Student: What is the target?

Tutor: It is holo-ACP synthase from an unclassified Symploca, or possibly one domain of it. Enzymes of this family attach a phosphopantetheine arm to acyl carrier protein.

Student: The target's sequence is: MPISRALPNQILIGYDIQSIKELQSKSALLSSPNFFSEYERNYCLKKKEPTASFAGILCVKEAFIKAISGISGIPYFTFSDFEVRHSYNGRPKVLLKGHISQWCEARAIDIDVSISHSGGFAAATVLLYIKGNVCEKGKLCEE

The starting design, a 71-residue minibinder, is: MSELEELRRKAREMVEESRSRIKSEEDLEEIKAEIQEFLMRQSIALSDAFIVMDEIVEELDRIYEEVRRRR

Computed backbone of the complex, before any changes:
């Protein structure tokens, strides 16, 4: 029998699509240390089509904002604090830093992401998995 | 006035309204979060919102530096 006494977990979804052409006209954005971390920029600049890679990462960040849009009390962060990395097999993942990392940990938020490119566009989905009523020790709370 | 310029104007108004609150790093972070939340709720491209946010953060940091220097 499943463990049915836990309060339901919450899933929040964000989605974004970005024109690669539109991003090409925004060179100041692509060089902004508050938008793209040094790691992200170095990763993108080594790619065959750097702007397409930037667009994918931007889509993840925009999708994340959409996924959390209904949640209050979001701390100040820069998008370099929401760093998109790629594993050995090319799968994207998010590394959080600073206050936004602490905020997500306090809310027991796990993040999964997916990126796709097609037809001059990049798209991304962000899924936030939030455990219901989780306390500091992982126990369910009645709050 | 363009939508982006109007957004810049409103964000700068929020800075001026908050200027007297800037006494510590905690105050500064709170004000940054408030302005960021405002910008994130606008129906504009996120890249444009964060361009404005970068400008605002630079201004807020300058104000806080002045407060620190006078002490």
């Amino acid at each position: 029998m499943p463990i049915s006494r836990a309060l339901p977990n919450q899933i929040l979804i964000g989605y974004d699509i970005q024109s690669i052409k539109e991003l090409q006209s925004k060179s100041a954005l692509l060089s902004s240390p508050n938008f793209f971390s040094e790691y992200e920029r170095n990763y993108c600049l080594k790619k065959k089509e750097p702007t397409a890679s930037f667009a994918g990462i931007l889509c993840v960040k925009e999708a994340f904002i959409k996924a959390i849009s209904g949640i209050s009390g979001i701390p100040y962060f820069t998008f370099s604090d929401f760093e998109v990395r790629h594993s050995y097999n090319g799968r994207p993942k998010v590394l959080l830093k600073g206050h936004i990392s602490q905020w997500c940990e306090a809310r027991a938020i796990d993040i999964d992401v997916s990126i796709s490119h097609s037809g001059g566009f990049a798209a991304a989905t962000v899924l936030l998995y939030i455990k219901g009523n989780v306390c500091e020790k992982g126990k369910l709370c009645e709050e | 006035m363009s939508e982006l310029e109007e957004l810049r104007r409103k964000a700068r108004e929020m800075v001026e309204e908050s200027r007297s609150r800037i006494k510590s790093e905690e105050d500064l972070e709170e004000i940054k979060a408030e302005i960021q939340e405002f910008l994130m709720r606008q129906s504009i491209a996120l890249s444009d919102a964060f361009i404005v946010m970068d400008e605002i953060v630079e201004e807020l940091d300058r104000i806080y530096e002045e407060v620190r220097r006078r002490r």

Where do they meet?

Tutor: The target's site combines helical residues, including Leu29, Leu58, Glu62, Ile65 and Phe79, with loop residues Asn34, Phe35 and Ile74 through Thr78. The binder faces it with its second and third helices. Every structure and binding outcome here is computed, and nothing has been measured.

Student: Each round mutates the binder and compares it with the running best, initially the starting design. How does Lys32Thr + Asp54Thr fare?

Tutor: It is a much poorer predicted binder. In the starting design, Lys32 on helix 2 lies against the target's Tyr76, and Asp54 on helix 3 hydrogen bonds to the target's Asn34. Threonine is short and branches close to the backbone, so it may reach less well and suit the helices less. The variant has no reliable placement, however, so its new contacts are unknown.

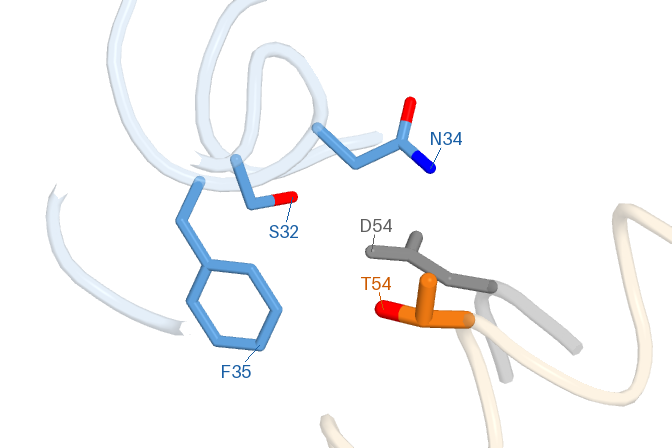
Asp54Thr near the target's Ser32, Asn34 and Phe35, with the old side chain gray, the new one orange and target residues blue. Here and below, any dashes link polar atoms that lie close in one sampled model; the description keeps to bonds found in a majority of the models.

Student: What about Glu29Tyr + Met40Val, both on helix 2?

Tutor: That gives a poorer predicted binder. Glu29 only grazes the target's Tyr76 and His99, whereas tyrosine rests against both and against Pro75. But valine nearly loses the contact Met40 has with the target's Ile65, and the binder's Ser47 leaves the target's Phe35. Those losses may outweigh what the new ring adds.

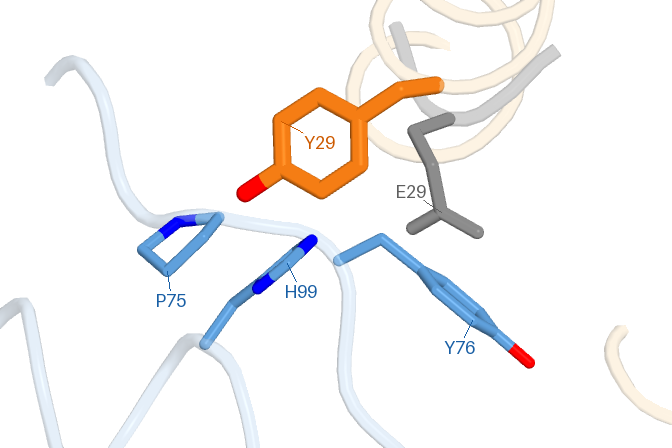
Glu29Tyr with the target's Pro75, Tyr76 and His99.

Student: And Lys32Gln + Met53Lys?

Tutor: Predicted binding is about the same. Glutamine keeps the contact with the target's Tyr76. Lysine at 53, on helix 3, also lies against that ring as methionine does, and adds a hydrogen bond to the target's Phe77 backbone. The binder's Met40 and Ser47 gain contacts, while its Ala33 loses the target's Pro75. The exchange brings no net advantage, so the starting design stays.

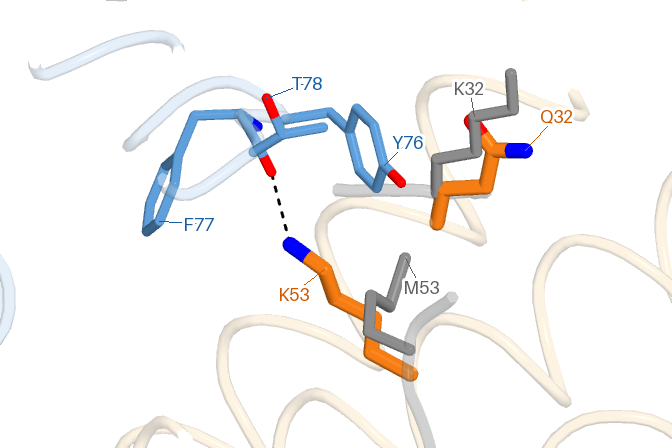
Met53Lys and Lys32Gln with the target's Tyr76, Phe77 and Thr78.

Student: What happens with Ala33Leu + Met40Val?

Tutor: The result is a far poorer predicted binder, with no dependable pose. Ala33 sits against the target's Pro75 and Tyr76, where leucine may be too bulky, and valine shortens the side chain reaching the target's Ile65. Both designs containing Met40Val lose ground, but each has another mutation that could be responsible.

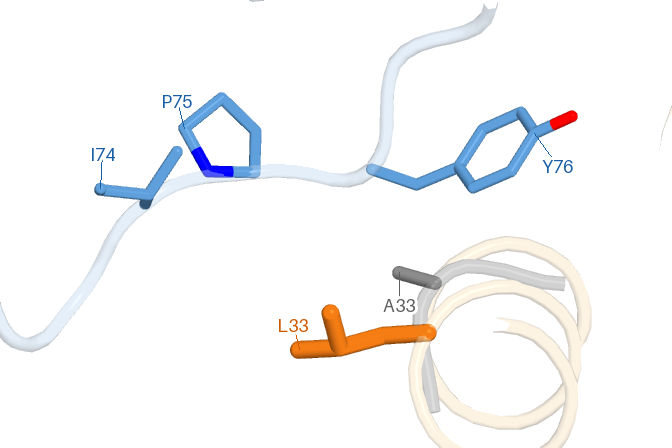
Ala33Leu beside the target's Ile74, Pro75 and Tyr76.

Student: How does Phe50Met + Met53Leu compare?

Tutor: It is neither a better nor a poorer predicted binder. On helix 3, methionine takes over the contacts of Phe50 with the target's Phe35 and Phe79, and leucine keeps position 53 against the target's Tyr76. The binder's Ser47 loses the target's Phe35. Trading hydrophobic side chains seems tolerable here, but the running best is unchanged.

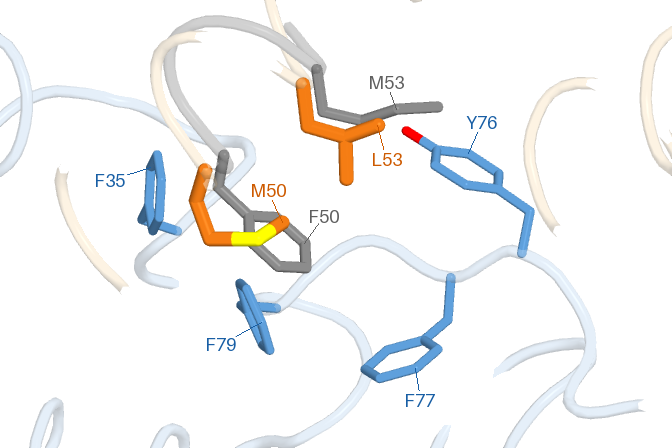
Phe50Met and Met53Leu with the target's Phe35, Tyr76, Phe77 and Phe79.

Student: What does Glu29Gln + Ser47Val do?

Tutor: It makes a better predicted binder, and both mutations enter the running best. Glutamine removes a negative charge but, like glutamate, only brushes the target's Tyr76 and His99. On helix 3, Ser47 touches the target's Leu29 and Phe35, while valine touches Leu29 and Leu58. A nonpolar side chain plausibly suits those leucines better than a hydroxyl does, though the glutamine may contribute too.

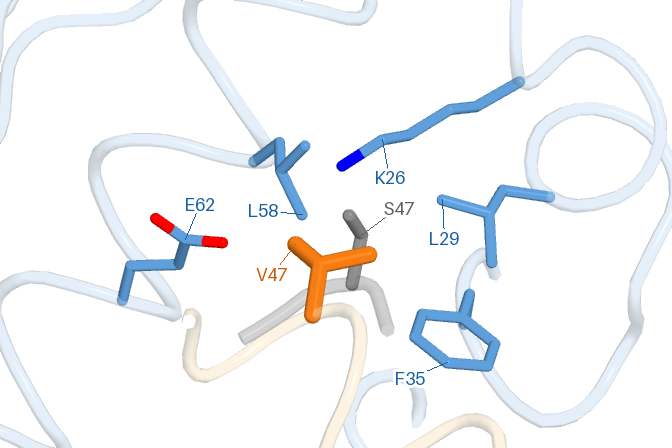
Ser47Val with the target's Lys26, Leu29, Phe35, Leu58 and Glu62.

Student: From that design, what about Gln36Trp + Asp48Glu?

Tutor: This is a much poorer predicted binder. Gln36, on helix 2, hydrogen bonds to the target's Pro75 backbone and lies against Tyr76 and Phe77. Tryptophan touches Tyr76 and Phe79 but loses that bond. The binder's Leu46 gains contacts, while its Phe50 loses the target's Ile65, Phe77 and Phe79, suggesting that the large ring displaces the interface. Position 48 makes no lasting target contact with either side chain.

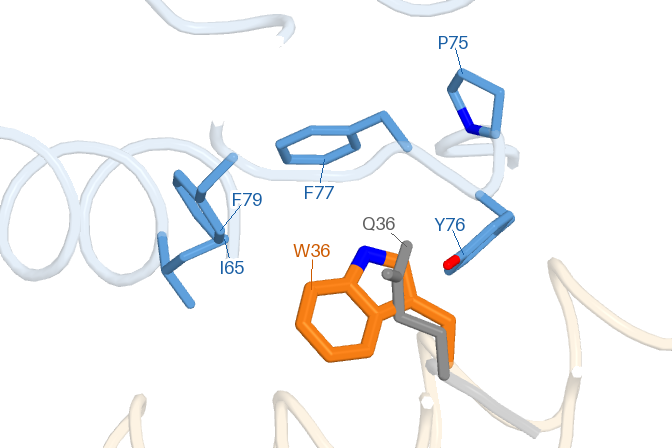
Gln36Trp with the target's Ile65, Pro75, Tyr76, Phe77 and Phe79.

Student: And Gln36Lys + Phe50Ile?

Tutor: Again the design is a far poorer predicted binder, and it cannot be placed reliably. Lysine replaces the amide bonded to the target's Pro75 backbone with a longer, charged side chain. Isoleucine replaces a ring that, in the running best, touches the target's Phe35, Ile65, Phe77 and Phe79. Either could spoil the fit.

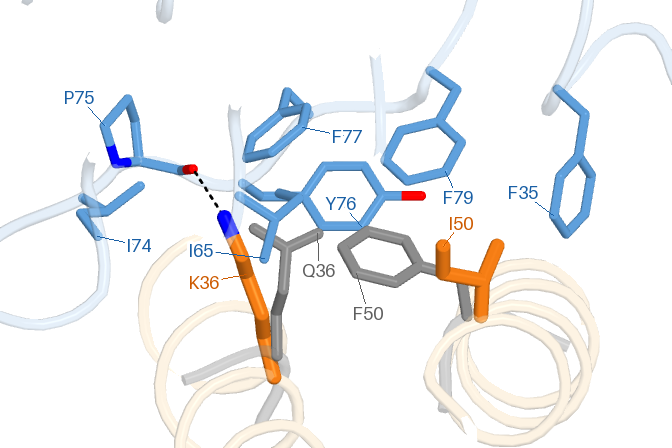
Gln36Lys and Phe50Ile with the target's Phe35, Ile65, Ile74 through Phe77, and Phe79.

Student: How does Ile51Ala + Met53Lys turn out?

Tutor: It comes out a poorer predicted binder. Ile51, on helix 3, rests on the target's Phe35, which alanine scarcely reaches. Lys53 again keeps the target's Tyr76 and bonds to its Phe77 backbone. The binder's Glu37 and Arg41 also approach the target's Lys137, the arginine bringing like charges together. Lost hydrophobic cover or that repulsion could contribute.

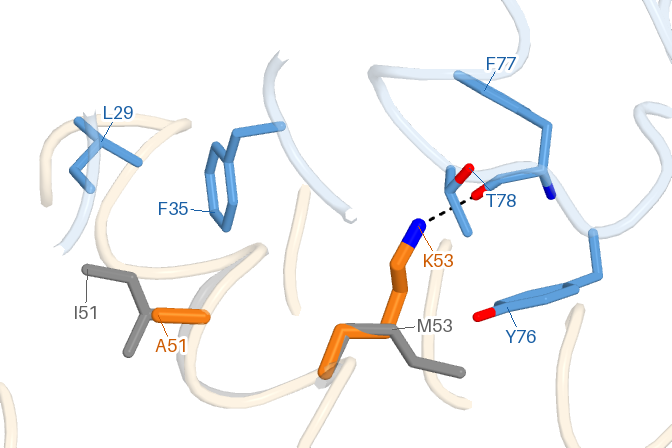
Met53Lys and Ile51Ala with the target's Leu29, Phe35, Tyr76, Phe77 and Thr78.

Student: What about Gln36Ile + Val57Leu?

Tutor: A much poorer predicted binder results, without a trustworthy pose. Isoleucine's side chain cannot hydrogen bond to the target's Pro75 backbone as glutamine's does. Leucine adds bulk on helix 3, where Val57 already meets the target's Tyr76. The two effects cannot be separated.

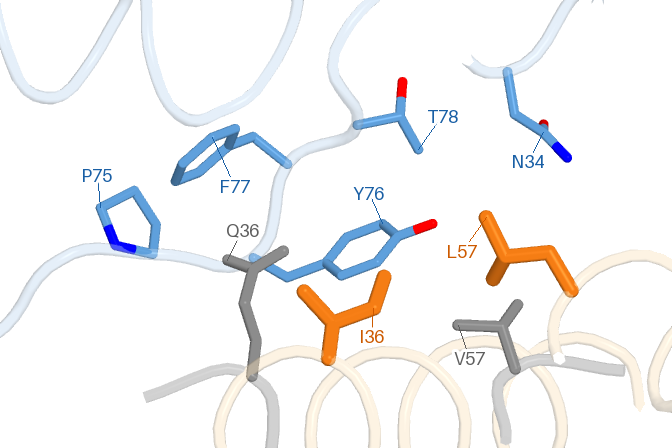
Gln36Ile and Val57Leu with the target's Asn34 and Pro75 through Thr78.

Student: And Lys32Glu + Phe50Met?

Tutor: That pair makes a far poorer predicted binder, and its placement is uncertain. Glutamate reverses the charge beside the target's Tyr76, and methionine removes the ring from among the target's phenylalanines. Phe50Met is tolerated in the earlier round, which casts suspicion on the glutamate, but both the partner mutation and the background differ there.

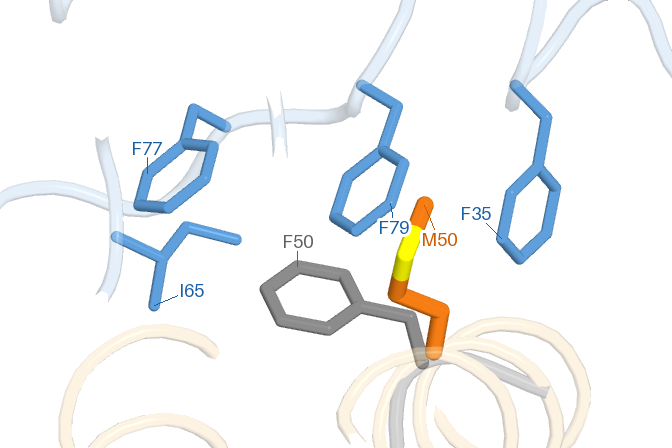
Phe50Met, with the variant laid onto the earlier design's pose, near the target's Phe35, Ile65, Phe77 and Phe79.

Student: How does Leu46Phe + Ile51Thr do?

Tutor: It is a comparable predicted binder, so neither mutation is kept. On helix 3, phenylalanine retains leucine's contacts with the target's Glu62 and Ile65 and adds Lys66. Threonine nearly loses the target's Phe35, but the binder's Val47 picks it up. Gains and losses may cancel, and weakening the contact at 51 is evidently not always costly.

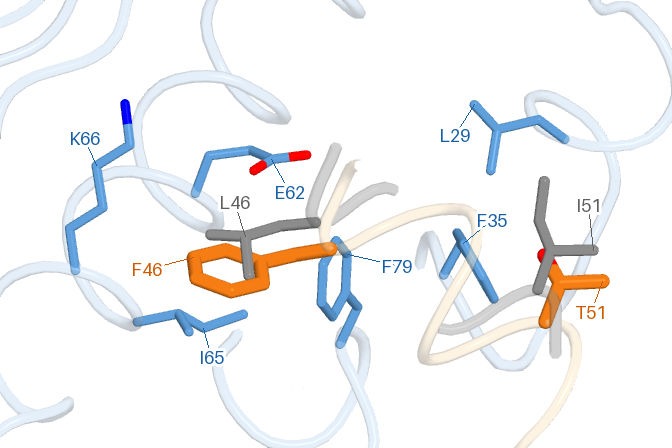
Leu46Phe and Ile51Thr with the target's Leu29, Phe35, Glu62, Ile65, Lys66 and Phe79.

Student: What about Lys32Leu + Phe50Tyr?

Tutor: This one is a poorer predicted binder. Leucine still touches the target's Tyr76, though without lysine's charge. Tyrosine keeps the target's Phe35, Phe77 and Phe79 but exchanges Ile65 for Thr78. Its hydroxyl may be awkward in that hydrophobic patch, or the loss of lysine may matter.

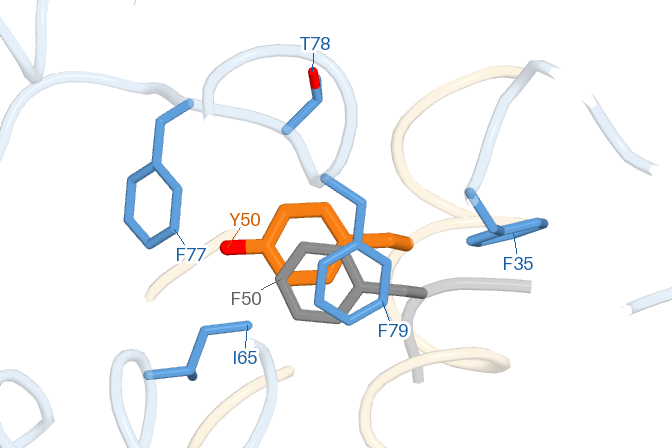
Phe50Tyr with the target's Phe35, Ile65, Phe77, Thr78 and Phe79.

Student: And Lys32Leu + Gln36Asn?

Tutor: Here the design is a much poorer predicted binder, with no convincing pose. Leucine again replaces the lysine against the target's Tyr76. Asparagine keeps glutamine's amide but is one carbon shorter, so it may fall short of the target's Pro75 backbone. The drop is larger than with Lys32Leu + Phe50Tyr, which hints that length matters at 36.

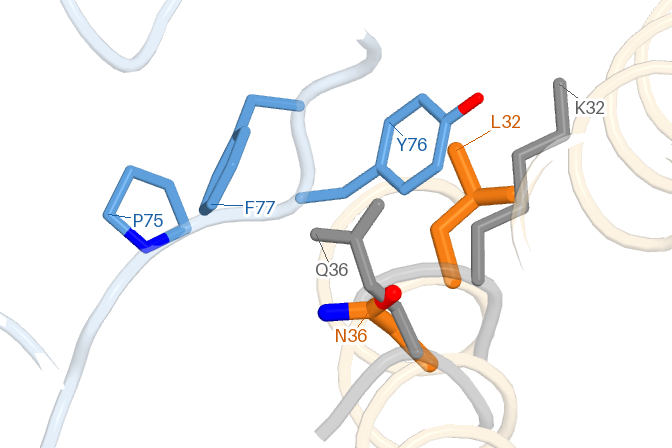
Gln36Asn and Lys32Leu with the target's Pro75, Tyr76 and Phe77.

Student: What comes of Gln36Glu + Leu46His?

Tutor: They give a poorer predicted binder. Glutamate still lies against the target's Tyr76 and Phe77, but bonds to the backbone of Phe77 in place of Pro75, consistent with a carboxylate that accepts hydrogen bonds and cannot donate them. Histidine keeps leucine's contacts and adds hydrogen bonding to the target's Glu62, while the binder's Val47 also gains contacts. These additions may not repay the lost bond.

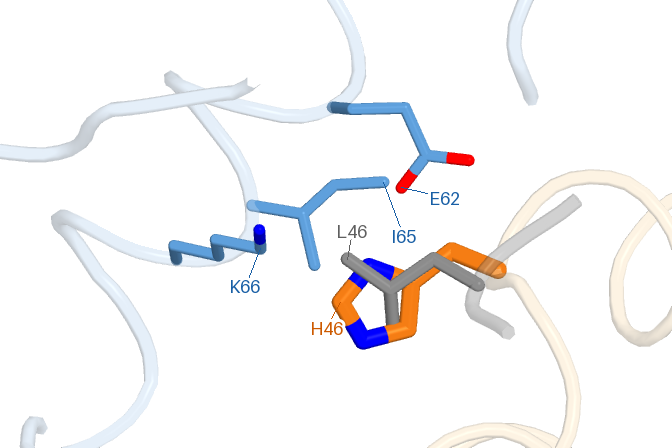
Leu46His with the target's Glu62, Ile65 and Lys66.

Student: How does Phe50His + Val57Ala fare?

Tutor: It is a much better predicted binder and becomes the running best, with both mutations kept. Histidine stays against the target's Phe35, Phe77 and Phe79 but gives up Ile65. Alanine still touches the target's Tyr76, as valine does. Smaller side chains may let helix 3 settle more comfortably, and alanine favors helices, but the contacts alone explain neither the gain nor which mutation supplies it.

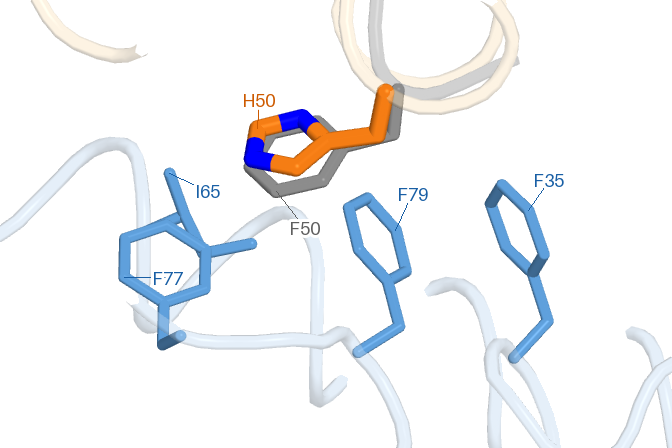
Phe50His with the target's Phe35, Ile65, Phe77 and Phe79.

Student: Building on that, what about Glu6Arg + Glu59Ile?

Tutor: The pair yields a better predicted binder, and both are carried forward. Neither position 6 on helix 1 nor 59 on helix 3 has a persistent target contact, before or after. The binder's net charge becomes more positive and its own helices might be affected, but no interface contact accounts for the result.

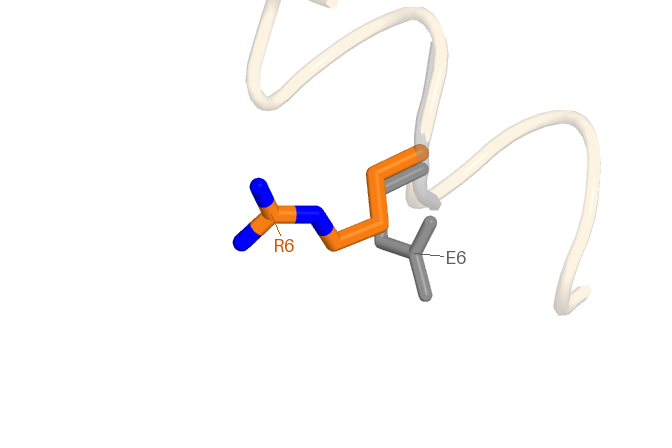
Glu6Arg, with no target residue close enough to be drawn.

Student: And Val47Ile + Asp54Pro?

Tutor: That is a far poorer predicted binder. Val47 now touches the target's Leu29, Phe35, Leu58 and Phe79; isoleucine loses Leu29 and Phe79 and meets Glu62. Proline still touches the target's Asn34, as aspartate does, but lacks the backbone hydrogen a helix needs. The binder's His50 trades the target's Phe35 for Ile65, and its Met40 loses the target's Phe77. A distorted helix or extra bulk at 47 could cause such shifts.

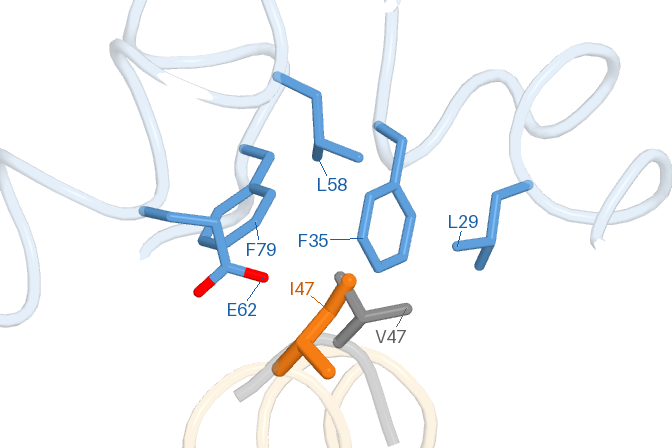
Val47Ile with the target's Leu29, Phe35, Leu58, Glu62 and Phe79.

Student: What about Leu39Ala + Tyr64Trp?

Tutor: It too is a much poorer predicted binder. Neither position, on helices 2 and 3 respectively, contacts the target consistently in either design. Yet the binder's Val47 loses the target's Phe79 and gains a backbone hydrogen bond to Glu62, while its Met40 and His50 pick up the target's Ile65. Altered packing within the binder may be responsible, though the contacts leave the cause open.

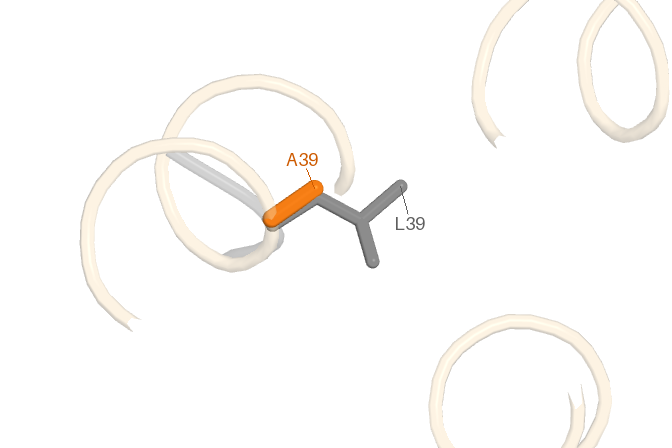
Leu39Ala, with no target residue near enough to be drawn.

Student: Which design is best overall?

Tutor: The one carrying Glu6Arg + Glu29Gln + Ser47Val + Phe50His + Val57Ala + Glu59Ile. It is a much better predicted binder than the start, with a confidently modelled interface. Its sequence is: MSELERLRRKAREMVEESRSRIKSEEDLQEIKAEIQEFLMRQSIALVDAHIVMDEIAEILDRIYEEVRRRR

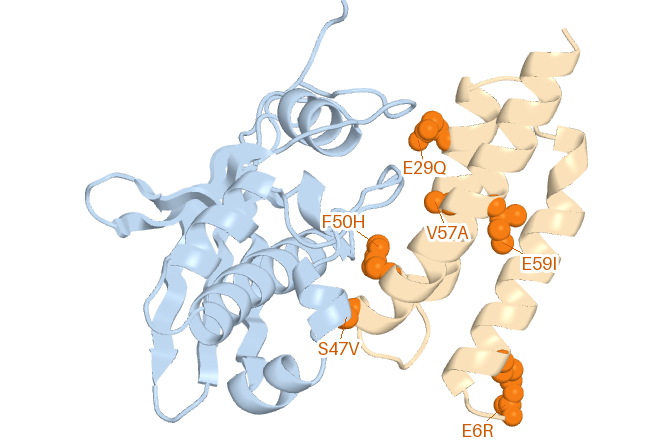
The whole final complex, with the target pale blue, the binder pale orange and side chains that differ from the start as orange spheres.

Student: So what does this target want from a binder?

Tutor: The predictions favor two groups of contacts, though paired mutations make each preference an inference. At the target's Pro75 to Phe77 loop, they favor the binder's Gln36, whose amide bonds to the backbone; every design replacing it is a poorer predicted binder. Around the target's Tyr76, they favor long side chains at binder positions 32 and 53, such as lysine and methionine, with small alanines at 33 and 57.

At the hydrophobic patch of the target's Leu29, Phe35, Leu58 and Phe79, they favor a compact nonpolar valine at binder position 47 and a modest histidine ring at 50. The binder's Met40, Leu46 and Ile51 add hydrophobic cover, and its Asp54 meets the target's Asn34. The predictions argue against shortening 40, adding bulk at 33, placing glutamate or threonine at 32, putting proline in helix 3, or assuming that positions away from the interface are free to change.